Substitutions in a minibinder against a DUF3293 domain-containing protein

The target, a DUF3293 domain-containing protein from Rhodocyclales: MVKTSELEVAYKATTYRVYLSGGICDLRIGQACEALRCWLETADCEQFSIITAYNPGSQPTDEAINAERQAQLECELLEGNYEPYAGQNVPDSDAWPVEESCFVPDLGPEDACALAEDYGQNAVISGGADGVPHLVWIEASEK

The starting 64-residue minibinder: RRIARRRRGGRRTRDERIAWIRAKLRRLAEDARRASPDEREQRYDRGNAALFKRILAYAERVRR

Co-folded model of the target and the binder:
Amino acid sequence: MVKTSELEVAYKATTYRVYLSGGICDLRIGQACEALRCWLETADCEQFSIITAYNPGSQPTDEAINAERQAQLECELLEGNYEPYAGQNVPDSDAWPVEESCFVPDLGPEDACALAEDYGQNAVISGGADGVPHLVWIEASEK
Amino acid sequence: RRIARRRRGGRRTRDERIAWIRAKLRRLAEDARRASPDEREQRYDRGNAALFKRILAYAERVRR
């Protein structure tokens, strides 16, 4: 796990855009989104995660490689009976790349971290029924 | 211990995943046809159609 204050600042200075059936929601870490809360309530969903396979280790990576990795991650979600929704991680600064991501209802933080770790990620976003997204750092320990 | 699974023993086969993706794309296309122009600009189906087209292309290439 590579947690740095630079990464934490960057992840918090990012809009997590998700394309839900009730409309597009722009999420910020630590901030409630009423549209998301309502969507979760209607879907009878008590938790969610946002994950990506883009740019492992926060290192810029070729778009074709990123797209293939993301498709693989999304296919794994479908195999496990999750339904991913399209998303984009849009940093406030152009010093960080825009990344495709997915919003995954019912995926909890522990399982989200385990899955994203296989794709070399540092963190995921997870939240509960209150519609507040939280940054969750991935532990690289094998204990 | 239940890593990326929503439920035990209920995983989809490759053919079931492909069929599910195709059905989802059909539903997204139907929803888009019924939407007004302004609703289409804000609808989730544009982003999700691209997502599921990418997943479908991948799923058709792999054996599992």
């Amino acid at each position: 796990m590579v947690k740095t204050s630079e990464l934490e600042v960057a992840y918090k200075a990012t809009t997590y855009r998700v394309y839900l059936s009730g409309g597009i929601c722009d999420l910020r870490i630590g901030q409630a989104c009423e549209a998301l809360r309502c969507w979760l309530e209607t879907a009878d969903c008590e938790q969610f995660s946002i994950i990506t396979a883009y740019n492992p280790g926060s290192q810029p990576t070729d778009e074709a490689i990123n797209a293939e990795r993301q498709a693989q991650l999304e296919c794994e979600l479908l195999e496990g009976n999750y339904e991913p929704y399209a998303g984009q991680n849009v940093p406030d600064s152009d010093a960080w790349p825009v990344e495709e991501s997915c919003f995954v209802p019912d995926l909890g933080p522990e399982d989200a971290c385990a899955l994203a770790e296989d794709y070399g990620q540092n963190a995921v976003i997870s939240g509960g029924a209150d519609g507040v997204p939280h940054l969750v750092w991935i532990e690289a320990s094998e204990k | 211990r239940r890593i990326a699974r929503r439920r035990r023993g209920g995983r989809r086969t490759r053919d079931e995943r492909i069929a599910w993706i195709r059905a989802k794309l059909r539903r997204l296309a139907e929803d888009a046809r019924r939407a007004s122009p302004d609703e289409r600009e804000q609808r989730y189906d544009r982003g999700n159609a691209a997502l599921f087209k990418r997943i479908l292309a991948y799923a058709e290439r792999v054996r599992r």

The site comprised a helical face of the target from Glu68 to Gly80, the loop from Asn81 to Pro84, and strand residues including Tyr19, Tyr85 and Ala86. The binder's first helix and following loop lay along target residues 78 to 82, its second helix covered target Leu78, and its third ran across both the strands and the helical face.

Every verdict on binding came from a computed assessment of the interface, and the structures too were modelled rather than measured. Each mutant was made from the template, the best binder so far, and compared with it.

1. With Ile3Tyr + Arg11Lys, the binder was predicted to hold the target about as tightly. Ile3 had made no steady contact, whereas the tyrosine rested against target Tyr82 and Leu115. Lys11, however, lost arginine's salt bridge to target Glu79. Gain and loss may have cancelled, and the template stayed.

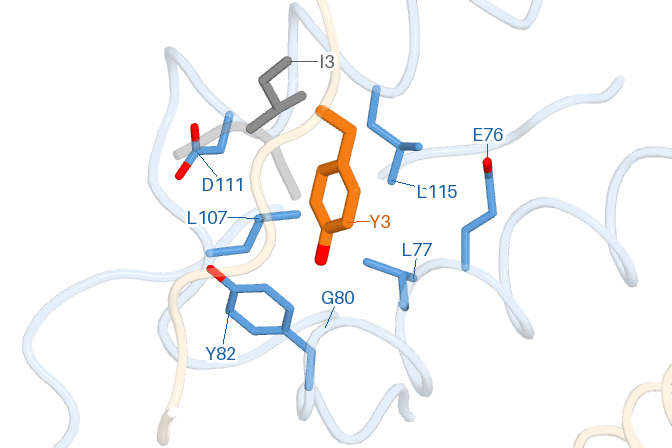
Ile3Tyr near target Tyr82 and Leu115, with the old side chain gray, the new one orange and target residues blue. Dashes in these pictures mark polar contacts in a single prediction; a bond that most other predictions lack is treated as absent in the text.

2. In predicted binding, Arg12Tyr + Trp20Arg + Gly47Leu made the binder far inferior to the template. Arg12 had hydrogen-bonded to the backbone of target Leu78 and Glu79, Trp20 had covered target Leu78 and Glu83, and Gly47 had grazed target Tyr19 and Ala86. The mutant could not be placed reliably, so no new contacts could be read and no single substitution blamed.

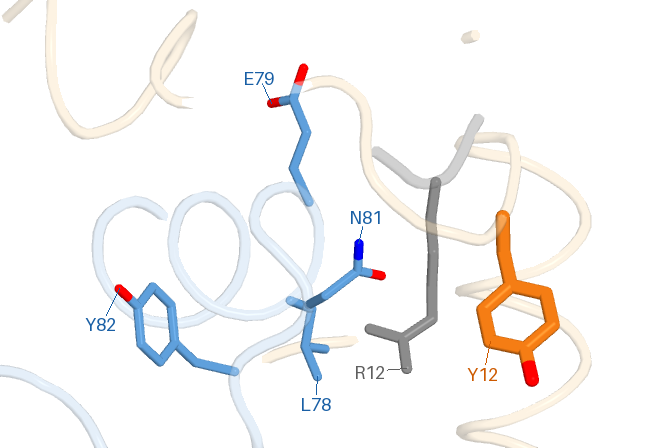
Arg12Tyr, laid onto the earlier design's pose, near target Leu78, Glu79 and Asn81.

3. With Ile3Asn + Trp20Arg, the modelled binder bound far less avidly. Again no dependable pose emerged. Since Ile3 had lacked steady contacts, suspicion fell on the recurring Trp20Arg: a charged, flexible chain is probably a poor replacement for a broad ring over target Leu78.

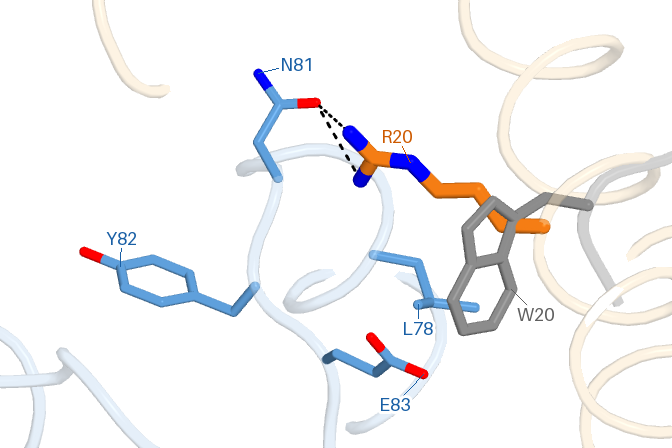
Trp20Arg beside target Leu78 and Glu83.

4. On its own, Arg12Lys seemed to help predicted binding. Lysine kept the backbone-to-backbone hydrogen bond with target Glu79, gave up the bond to target Leu78, and hydrogen-bonded to target Asn81, which arginine had only leaned on. The slimmer side chain may have fitted this loop better. Binder Arg43 also settled against target Tyr19, and this mutant became the template.

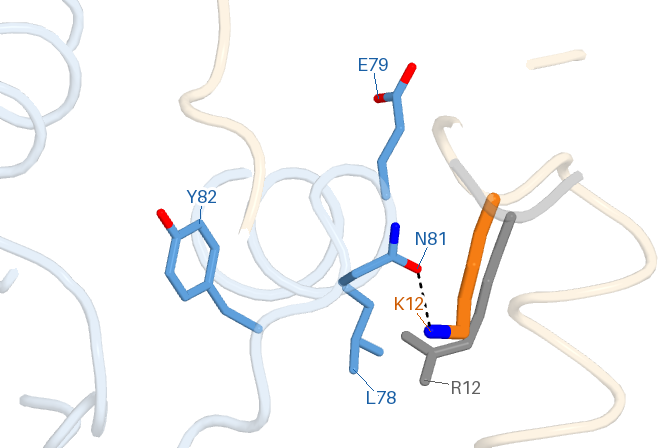
Arg12Lys near target Leu78, Glu79 and Asn81.

5. When Arg17Ser + Tyr44Trp was applied, computed binding persisted essentially unchanged. Serine lost most of arginine's packing on target Cys75, Leu78 and Glu79, but binder Arg14 reached Cys75 and formed a salt bridge with Glu79, perhaps compensating. Trp44 kept tyrosine's contacts with target residues 19 to 21 but not with target Tyr85. Neither substitution was kept.

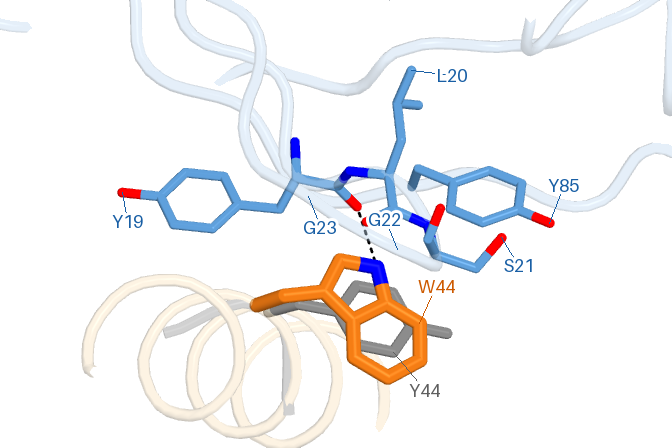
Tyr44Trp beside target Tyr19, Leu20, Ser21 and Tyr85.

6. Swapping in Gly10Tyr + Tyr58Met left a weaker predicted binder. Position 10 kept its backbone hydrogen bond to target Asn81, and methionine touched the same target residues as Tyr58: Glu68, Ala71, Gln72 and Cys75. The visible losses lay elsewhere, as binder Lys12 released target Glu79 and binder Arg17 left target Cys75 and Leu78. A disturbed binder loop or a poorer cover for the target helix could each have contributed.

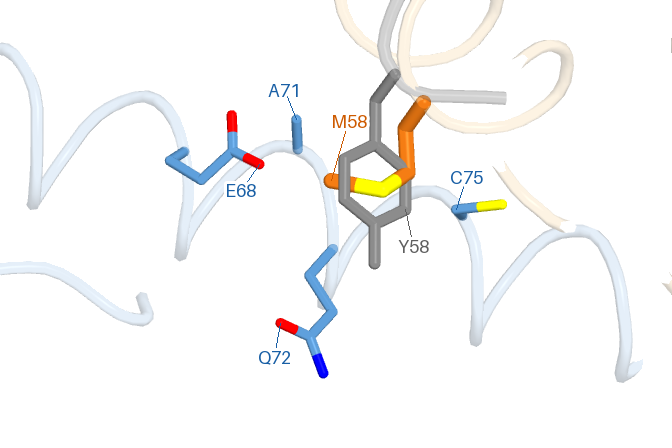
Tyr58Met against target Glu68, Ala71, Gln72 and Cys75.

7. With Gly10Thr + Asn48Tyr, the binder appeared in the prediction to bind much less tightly. Thr10 preserved the backbone bond to target Asn81. Asn48 had hydrogen-bonded to the backbone of target Tyr19 and Ala86, whereas tyrosine merely lay against target Tyr85, and binder Phe52 lost target Pro84. A small amide can satisfy backbone groups where a bulky ring cannot, making position 48 the likelier cause.

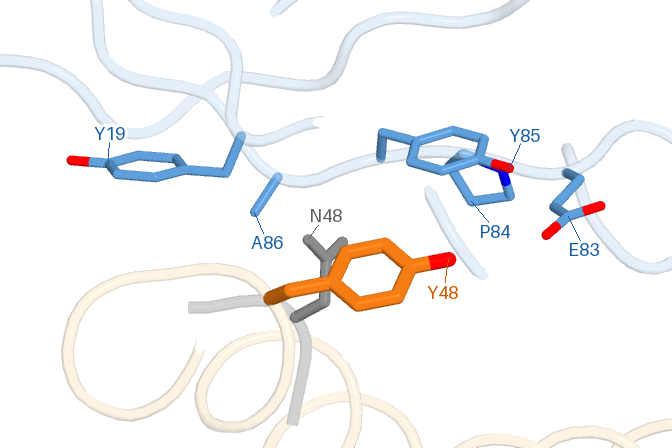
Asn48Tyr near target Tyr19, Tyr85 and Ala86.

8. For predicted binding, Gly9Glu put the binder on par with the template, which was retained. Glycine had only brushed target Asn81, and glutamate found no steady partner. Binder Arg7 lost a salt bridge to target Asp106, apparently at little cost.

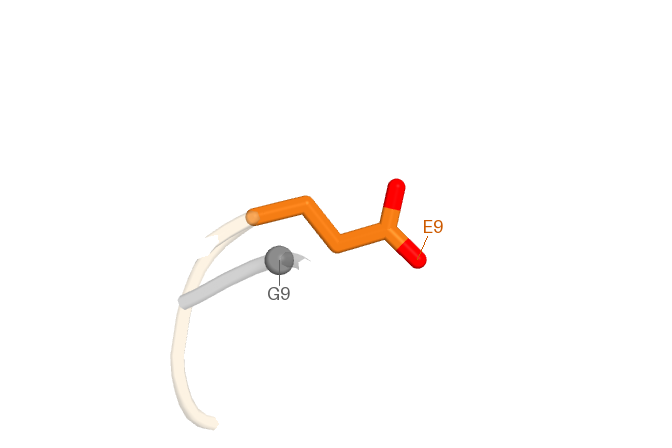
Gly9Glu, with no target residue close enough to be drawn.

9. With Arg6Tyr + Gly10Leu + Trp20Ile, the binder was expected to bind less avidly. Tyr6 packed against target Tyr82, where arginine had only skimmed target Gly80 and Asn81. But Leu10 lost the backbone bond to Asn81, and Ile20 scarcely reached target Leu78 and left target Glu83. Hydrophobicity alone thus seemed insufficient at position 20, although the loop change may have shared the blame.

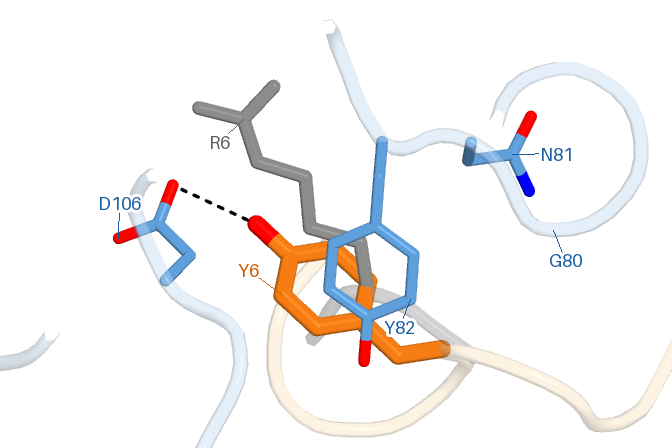
Arg6Tyr near target Gly80, Asn81, Tyr82 and Asp106.

10. Taken alone, Leu51Val seemed to hurt computed binding. Leucine had spanned target Glu74, Pro84, Tyr85 and Ala86, while valine reached only Ala86. The shorter, branched side chain probably left a gap between the target's helix and strand.

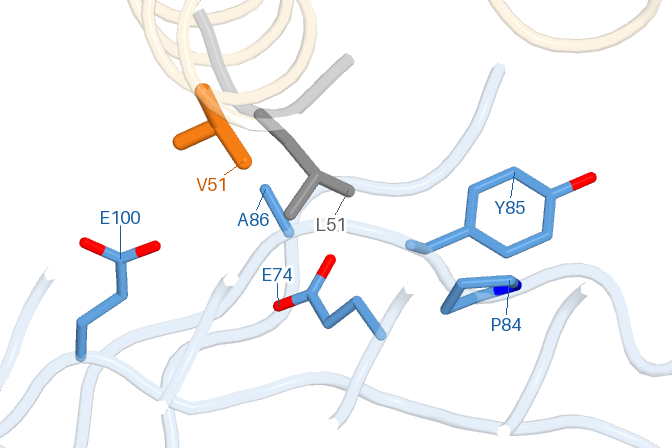
Leu51Val near target Glu74, Pro84, Tyr85 and Ala86.

11. When Arg5Leu + Arg11Lys + Tyr58Arg was applied, predicted binding weakened sharply. Leu5 traded a backbone hydrogen bond to target Tyr82 for packing on it, and Lys11 lost touch with target Glu79. Arg58 formed a salt bridge with target Glu68 and still lay along target Ala71, Gln72 and Cys75. Arg11Lys had been tolerated in mutant 1, so this result, with mutant 6, suggested that the helical face preferred a flat ring at position 58, though Leu5 remained a suspect.

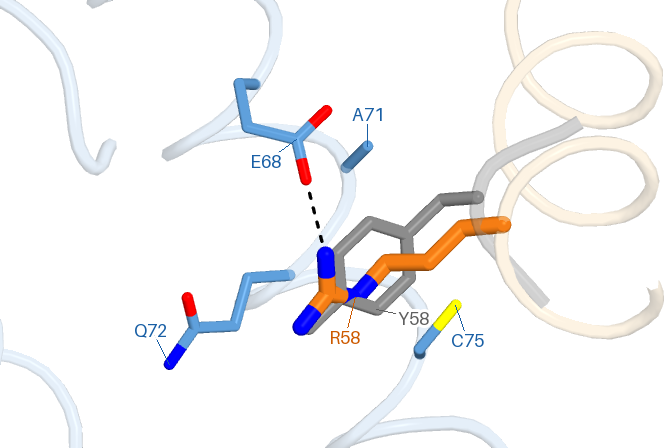
Tyr58Arg against target Glu68, Ala71, Gln72 and Cys75.

12. Swapping in Arg5Ser + Gly10Pro + Arg43Ala gave a stronger predicted binder. Arg43 had hydrogen-bonded to target Tyr19 but sat near the target's own Arg17. Alanine lost that bond and removed the like-charge pairing, while still touching target Tyr19 and Ile24. Pro10 kept the backbone bond to target Asn81 and may have stiffened the loop. Ser5 gave up its bond to target Tyr82, but binder Arg8 now engaged target Asn81 and Tyr82 and formed a salt bridge with target Asp106. The credit could not be divided, and all three substitutions entered the template.

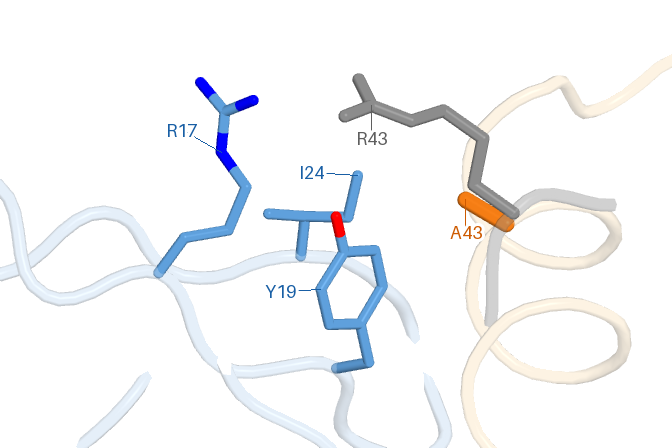
Arg43Ala near target Arg17, Tyr19 and Ile24.

13. With Gly47Ala + Leu51Met, the modelled binder appeared to bind more tightly. Glycine had hardly met the target, whereas alanine's methyl group packed on target Tyr19. Methionine kept leucine's contacts with target Glu74, Tyr85 and Ala86 and also reached target Pro84, which leucine had missed in this template. Both plausibly filled small spaces, and the pair was carried forward.

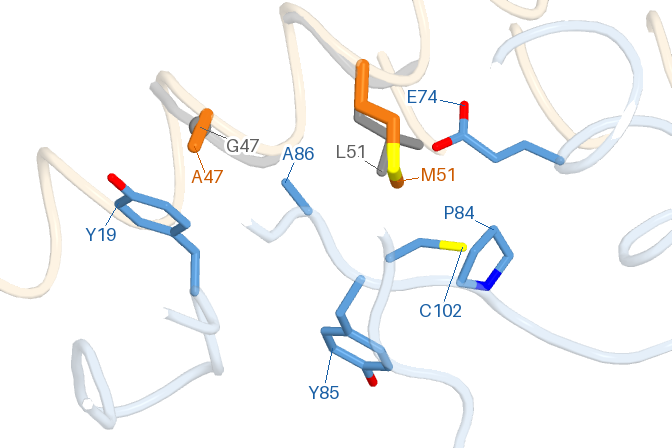
Leu51Met and Gly47Ala near target Tyr19, Glu74, Pro84, Tyr85 and Ala86.

14. In computed binding, Ala4Pro + Glu39Gly left the binder level with the template. Proline pressed on target Asp111, which alanine had only grazed, and position 39 had no steady contact either way. Binder Arg2, Ile3 and Ser5 gained contacts as binder Arg8 lost its hold, suggesting that the first helix had alternative placements of similar worth. The template stayed.

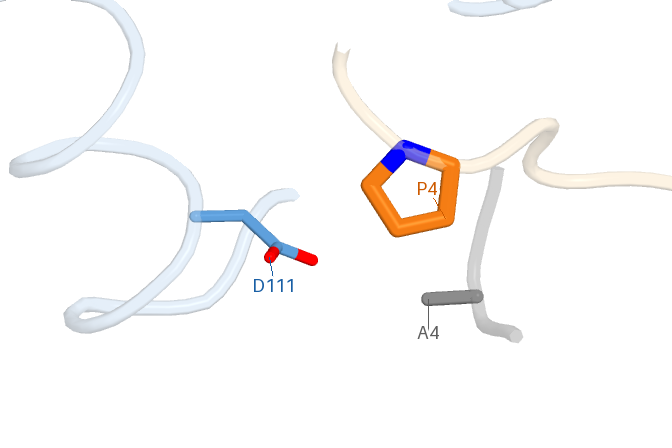
Ala4Pro beside target Asp111, with the old binder laid onto the new pose.

15. With Arg17His + Lys24Arg, the binder was predicted to bind far less avidly. His17 kept target Leu78 and Glu79 but lost target Cys75, while Arg24 preserved the salt bridge to target Glu83. Binder Arg8 and Lys12 lost hydrogen bonds to the target backbone, and binder Phe52 left target Pro84. The modest changes at the substituted positions did not explain so large a drop, especially as serine had been tolerated at 17.

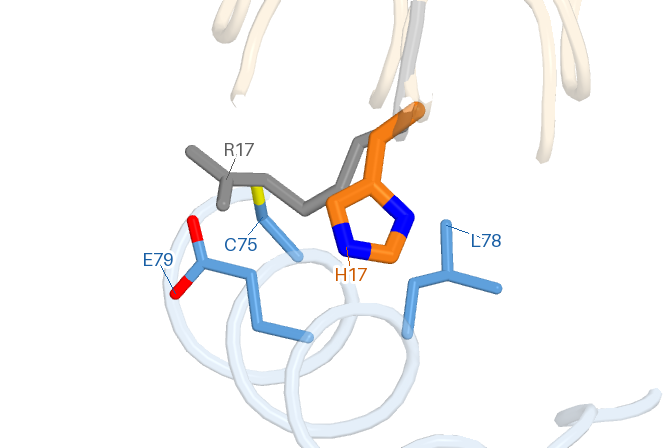
Arg17His beside target Cys75, Leu78 and Glu79.

16. Overall, Thr13Asn + Arg17Val + Val62Gln seemed neutral for predicted binding and was not kept. Position 13 remained without steady contact, and Gln62 only just reached target Glu68. Valine, like histidine, kept target Leu78 and Glu79 and lost target Cys75, so losing that contact was unlikely to account for mutant 15.

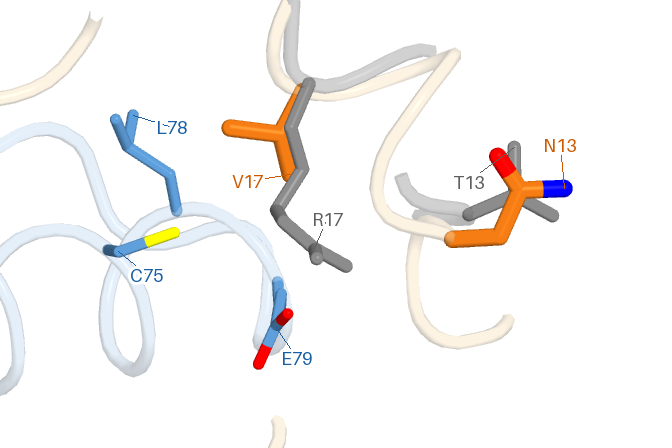
Arg17Val and Thr13Asn, with target Cys75, Leu78 and Glu79.

The best design was mutant 13, which carried Arg5Ser + Gly10Pro + Arg12Lys + Arg43Ala + Gly47Ala + Leu51Met. It was predicted to bind far better than the starting design, with a confidently modelled interface.

Its sequence: RRIASRRRGPRKTRDERIAWIRAKLRRLAEDARRASPDEREQAYDRANAAMFKRILAYAERVRR

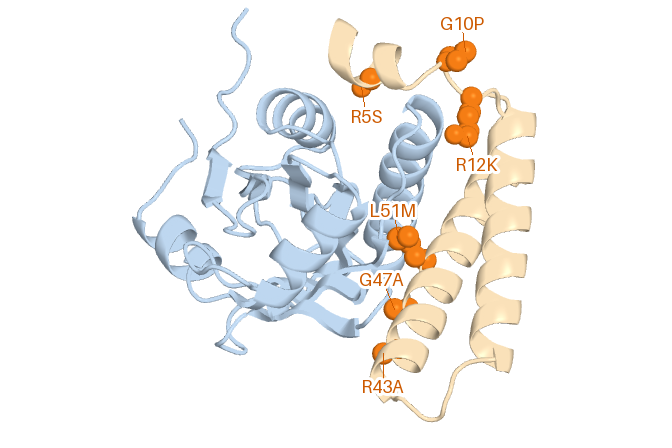
The final complex, with the target pale blue, the binder pale orange and side chains that differ from the start as orange spheres.

The predictions favored a binder that covered target Leu78 with Trp20, supported by Ile21, Phe52 and Ile55, and laid Tyr58 along the target helix. On the strand side they favored a small amide, Asn48, to bond with the target backbone, a long hydrophobic side chain at 51, and alanines at 43 and 47 against target Tyr19. In the binder loop, Pro10 and Lys12 held target Asn81. Around this core, binder Arg8, Arg11, Lys24 and Arg61 paired with target Asp106, Glu79, Glu83 and Glu68, respectively.

The predictions disfavored shortening position 51 to valine. Less certainly, because these changes came with others, they disfavored replacing Trp20, Asn48 or Tyr58, placing tyrosine, threonine or leucine at 10, combining His17 with Arg24, and leaving a positive charge near target Arg17. Added contacts or salt bridges did not by themselves improve predicted binding, and the models favored side chains that fitted the available space while preserving the hydrogen bonds to the target's backbone at Tyr19, Glu79 and Ala86.